Designing a minibinder against a HicA family toxin

The target is a bacterial HicA family toxin from a type II toxin-antitoxin system.

Target sequence: MSQIAKLLEKLKRKPTPSDIPFSDVDRLLRAYGFVQRQPAGGSSHFTYTHPELTDFILTIARHGGKVKKGYVRKTVEAIERVRELYGGDLE

Starting binder, the first baseline: MKLEEIFQKEAKIYAQNFELAIKVIRNKLETLEDKEERKKKGAVYLLAASVFASHALYYSKNDKQAKKVTKLLEEYEELLDKWDEENQ

Computed backbone of the complex, before any changes:
């Protein structure tokens, strides 16, 4: 299993983990083709889009270098939408 | 007019809708007594609010508007945490 696949499985655990390093969330999203955009104002909030997901914009907040569980859940949901586009892997 | 320019002009409207959505969510979560209805409506309103917030933030071109959306996102995050606690 790849390091990216292991990271995704970690975030999918129940209960949803909290305080995940933002760098891990960002790396995971980028690995699945998401593109980050930092908004004006030097925000602690980042937006992600995906070329295959029309009109979808994901917002992730970074608090002290970490991501709270509500946003971890949103990250997993966004990646699963992309995986569904490719027919899903065996799992 | 390019599609990007249309979204930029609408970014202020998305932010206004986000602010309104937060007020509606707070009211519903504070006044609805039926736990199942609160859970169901909370999920719908929180999803709608997140769409407004993400679009408003993504298309904001000035710091004042982006900072306003970010402050509203902090309120949204508090509501999301409360909703998660009730529905675990």
């Amino acid at each position: 299993m790849s390091q990216i696949a292991k990271l995704l499985e970690k975030l999918k655990r129940k209960p949803t983990p909290s305080d995940i390093p933002f760098s891990d969330v960002d790396r995971l999203l980028r690995a699945y083709g998401f593109v980050q955009r930092q908004p004006a104002g030097g925000s602690s909030h980042f937006t992600y889009t995906h070329p295959e997901l029309t009109d979808f914009i994901l917002t992730i907040a970074r608090h002290g270098g970490k991501v709270k569980k509500g946003y971890v859940r949103k990250t997993v949901e966004a990646i699963e939408r992309v995986r569904e586009l490719y027919g899903g892997d065996l799992e | 007019m390019k599609l990007e320019e249309i979204f930029q002009k609408e970014a202020k409207i998305y932010a206004q809708n986000f602010e309104l959505a937060i007020k509606v969510i707070r009211n519903k979560l504070e006044t609805l007594e039926d736990k199942e209805e609160r859970k169901k409506k909370g999920a719908v309103y929180l999803l709608a609010a997140s769409v407004f917030a993400s679009h408003a933030l993504y298309y904001s071109k000035n710091d004042k508007q982006a900072k306003k959306v970010t402050k509203l996102l902090e309120e949204y995050e508090e509501l999301l945490d409360k909703w998660d606690e009730e529905n675990q």

All structures and effects on binding here are computed predictions, not measurements.

Design 1. S50D replaces a serine in binder helix 3 that only grazes target K74. The design is predicted to outperform the baseline and takes its place. D50 forms a salt bridge with K74, and reaching this lysine probably explains the gain, although binder D84 loses its bridge to target R73.

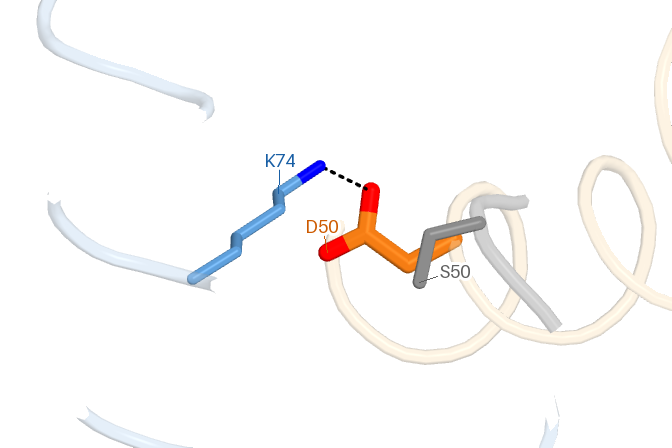
S50D beside target K74, with the old side chain gray, the new one orange and target residues blue. Throughout, dashed lines are the polar contacts of just the one model drawn; the description keeps to bonds found in a majority of the models.

Design 2. T70E and L73F alter helix 4, where T70 brushes target S43 and H45 and L73 rests against H45. If both go ahead, the baseline is expected to remain the better binder, so they are dropped. E70 hydrogen-bonds to S43 and lies against S43 and H45, while F73 adds target T59. These contacts do not explain the loss, though the ring may be too bulky.

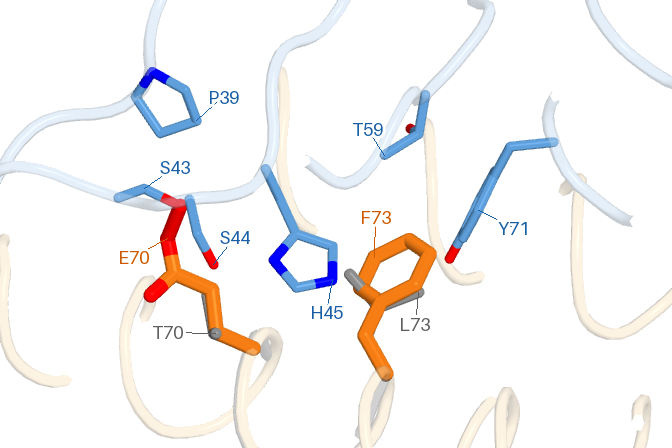
T70E and L73F near target S43, H45 and T59.

Design 3. T70E returns with L80E, which replaces a helix 4 leucine lacking steady target contact. The modelled grip is about as tight as before, and the baseline stays. E70 again bonds to target S43, and E80 bridges to target R73 and K74. Binder D84 regains R73, but D50 now merely touches K74, so gains and losses may cancel.

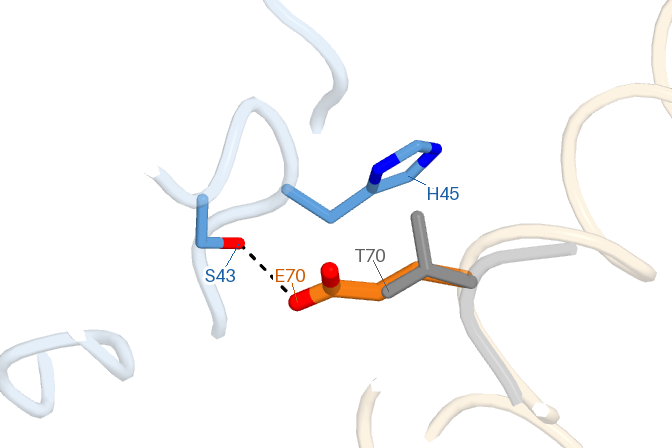
T70E beside target S43 and H45.

Design 4. K41Y replaces a helix 3 lysine with no lasting target contact. Predicted binding strength shrinks, and K41 is kept. The tyrosine makes no steady contact either, leaving the loss unexplained.

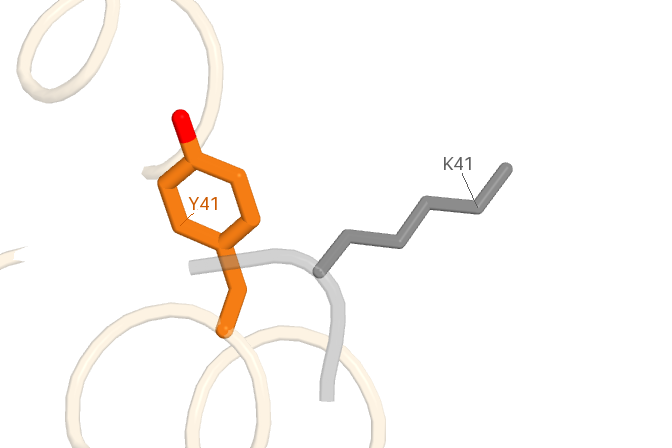
K41Y, with no target residue close enough to draw.

Design 5. Y58F and D63E change a helix 3 tyrosine lying across target R37, T47, T49 and I57, and a helix 4 aspartate hydrogen-bonded to the backbone of target G41. The prediction is on par with the baseline, which stands. F58 covers the same surface, suggesting that the hydroxyl is dispensable. E63 still touches G41 but loses the hydrogen bond.

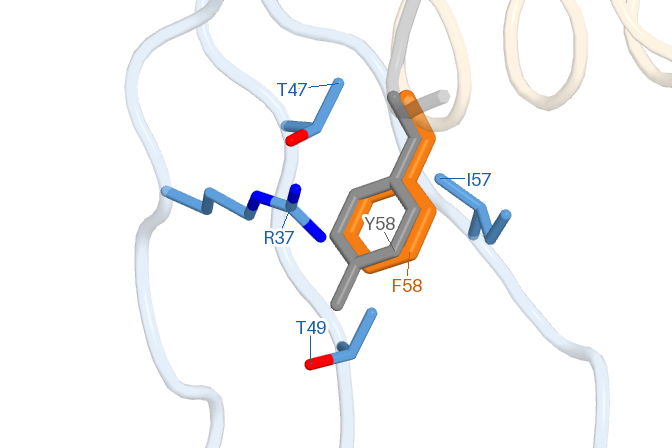
Y58F against target R37, T47, T49 and I57.

Design 6. D50Y and L57M, both in helix 3, replace the aspartate paired with target K74 and a leucine touching target P39, H45 and T47. Computed binding strength seems level with the baseline, and neither is adopted. Y50 bonds to the backbone of target T59 and leans on T59, Y71 and K74, perhaps compensating for the lost charge pair. M57 retains P39 and T47, and binder D84 recovers target R73.

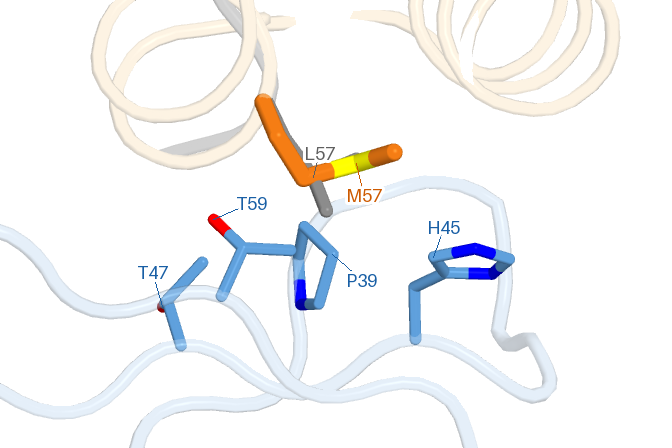
L57M near target P39, H45, T47 and T59.

Design 7. L73M and E77L change helix 4, where L73 touches target H45 and E77 hydrogen-bonds to target H45, H63 and Y71. The pair is predicted to underperform the baseline by far and is discarded. M73 adds target T59, while L77 only rests against target K68 and Y71, and binder D81 loses its bridge to K68. Leucine cannot hydrogen-bond through its side chain, making the lost polar network the likeliest cause, though the replacements are not separated.

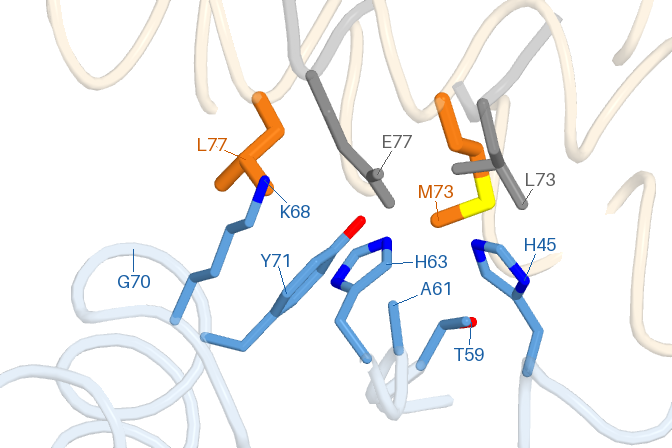
E77L and L73M near target H45, T59, H63, K68 and Y71.

Design 8. Y58R replaces the ring spanning target R37, T47, T49 and I57. With this replacement, the baseline is expected to bind better, so Y58 stays. R58 loses T49 and brings a positive charge close to R37. Repulsion and poorer coverage are plausible reasons, since neutral phenylalanine is tolerated.

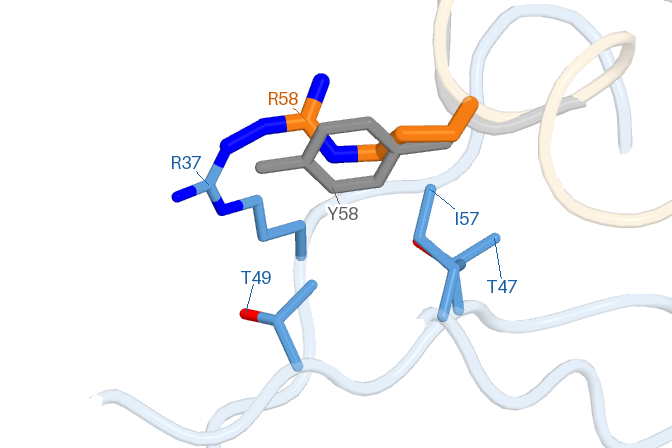
Y58R among target R37, T47, T49 and I57.

Design 9. L80E and W83Y replace helix 4 residues that have no steady hold on the target. The modelled grip is tighter, and this becomes the baseline. E80 bridges to target R73 and K74, while Y83 stays out of contact. Binder D50 trades its K74 bridge for packing, T70 bonds to target S43, and D63 touches target A40. An acid suits this basic patch, but L80E brought no net gain in design 3, so it cannot take sole credit.

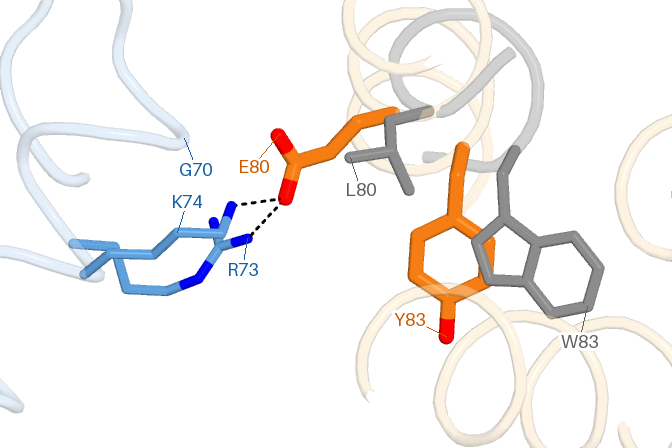
L80E and W83Y near target G70, R73 and K74.

Design 10. S54A replaces a helix 3 serine that touches target I57 and hydrogen-bonds to target T59. Predicted binding strength falls sharply, and S54 is retained. Alanine keeps the I57 contact but lacks the hydroxyl that bonds to T59. That bond appears crucial, since new polar contacts elsewhere, including binder D50 and Y76 with target K74, do not make up for it.

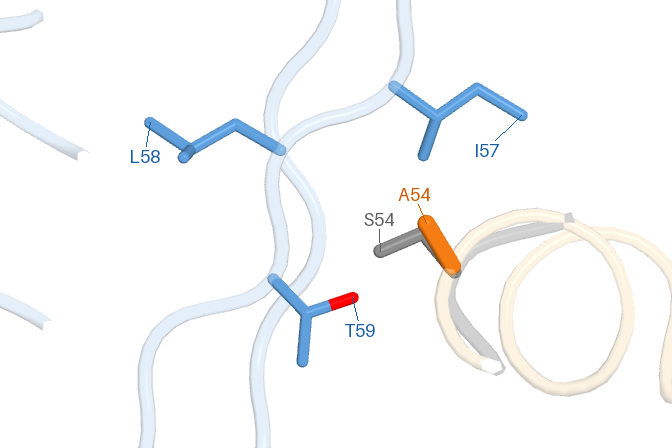
S54A beside target I57, L58 and T59.

Design 11. Y58F now comes alone, at the tyrosine covering target R37, T47, T49 and I57. Predicted binding is on par with the baseline, which is unchanged. F58 preserves that packing and its backbone bonds to R37, while binder T70 loses its bond to target S43. The ring evidently matters more than the hydroxyl.

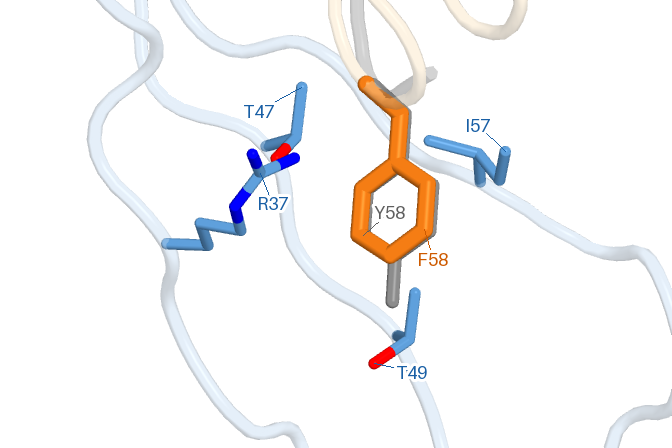
Y58F beside target R37, T47, T49 and I57.

Design 12. H55F and D63S replace a helix 3 histidine touching target I57 and the aspartate now against target A40. Computed binding strength seems level, so neither carries forward. F55 keeps I57 and adds target D55, S63 keeps A40, and binder T70 again loses target S43. Both positions appear fairly tolerant.

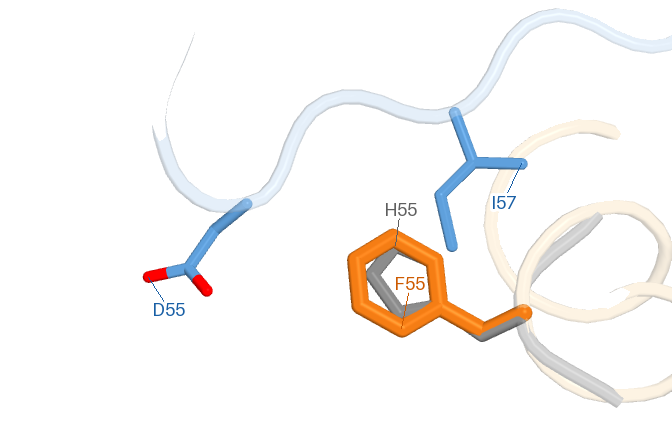
H55F beside target D55 and I57.

Design 13. T31I changes a helix 2 threonine without steady target contact, and T70E changes the threonine bonded to target S43 and touching H45. The design is predicted to outperform the baseline and replaces it. I31 remains out of contact, while E70 keeps those contacts and also presses against S43. In binder helix 1, E4 now bridges to target R81, and Q8 meets target F56 and bonds to the I57 backbone. This broader interface may explain the gain, but neither replacement is isolated.

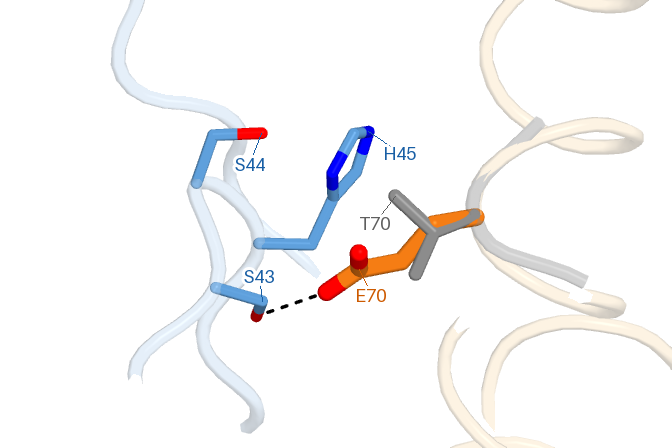
T70E beside target S43, S44 and H45.

Design 14. S54I and E80Y replace the serine bonded to target T59 and the glutamate paired with target R73. The baseline is expected to be by far the better binder and is kept. The variant has no reliable modelled placement, so its contacts cannot be read. Losing the serine hydroxyl fits design 10, though added bulk or the lost acid may contribute.

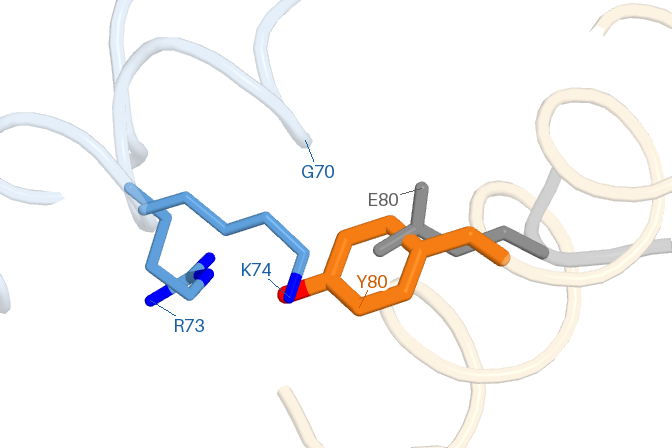
E80Y near target G70, R73 and K74.

Design 15. E5W and K12V alter helix 1, where E5 skims target R81 and K12 forms a salt bridge with target D55. The modelled grip is far looser, and both are rejected. Neither new residue holds the target, and binder E4 and Q8 lose their contacts too. Helix 1 seems to disengage, possibly because valine cannot pair with D55.

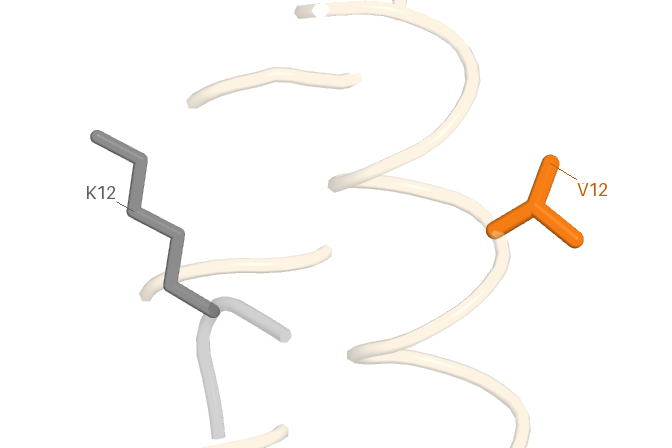
K12V, with the old binder laid onto the new pose and no target residue close enough to draw.

Design 16. Q65L and D84E change helix 4, where Q65 has no steady target contact and D84 bridges to target R73. Predicted binding strength shrinks greatly, and the baseline stands. L65 stays out of contact and E84 keeps the bridge, so local contacts offer no explanation. Elsewhere, binder E4 and Q8 lose their contacts and K61 approaches like-charged target R37, although E77 gains a bridge to target K68.

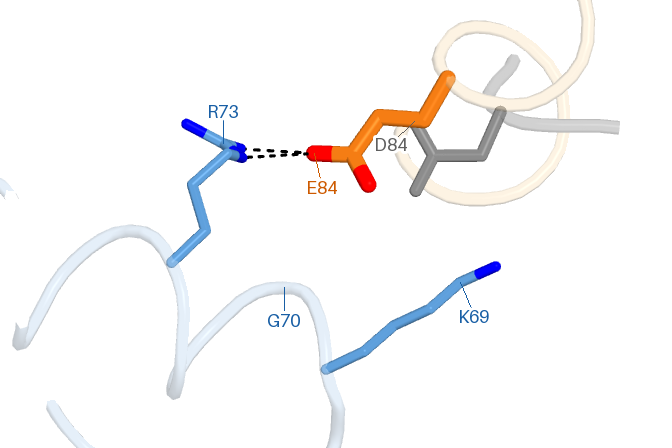
D84E near target K69, G70 and R73.

The best is design 13, carrying T31I, S50D, T70E, L80E and W83Y. It is predicted to bind far better than the start, with a confidently modelled interface.

Final binder: MKLEEIFQKEAKIYAQNFELAIKVIRNKLEILEDKEERKKKGAVYLLAADVFASHALYYSKNDKQAKKVEKLLEEYEELEDKYDEENQ

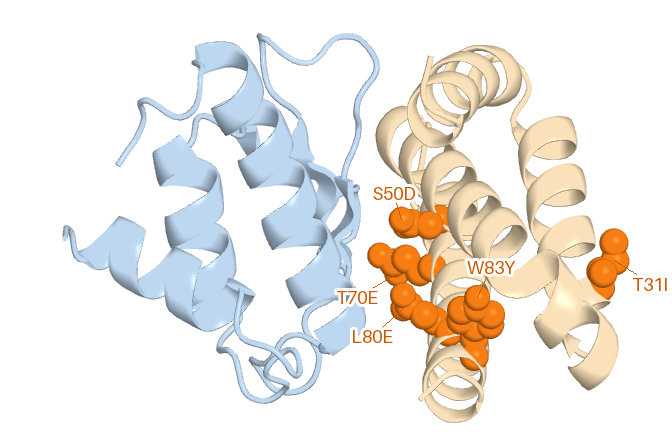
The final complex, with the target pale blue, the binder pale orange and side chains that differ from the start as orange spheres.

Against this target, the predictions favor a small hydrogen-bonding serine at binder position 54, facing target T59, and a neutral aromatic ring at 58, covering target R37, T47, T49 and I57. They also favor glutamate at 77 for target H45, H63 and Y71. Binder L57 and L73 supply nonpolar packing against target P39, T47 and H45, and binder E70 meets target S43.

The target's basic residues suit acidic partners: binder D50 for K74, E80 and D84 for R73, and D81 for K68, although a design with tyrosine at 50 holds level. In helix 1, the favored arrangement pairs binder E4, Q8 and K12 with target R81, the I57 backbone and D55, respectively.

The predictions argue against removing the hydroxyl at 54 or placing a positive charge at 58. Less certainly, because the replacements come in pairs, they disfavor nonpolar residues at 12 and 77 and larger ones at 73. Even positions without target contact, such as binder K41, are not necessarily free to change.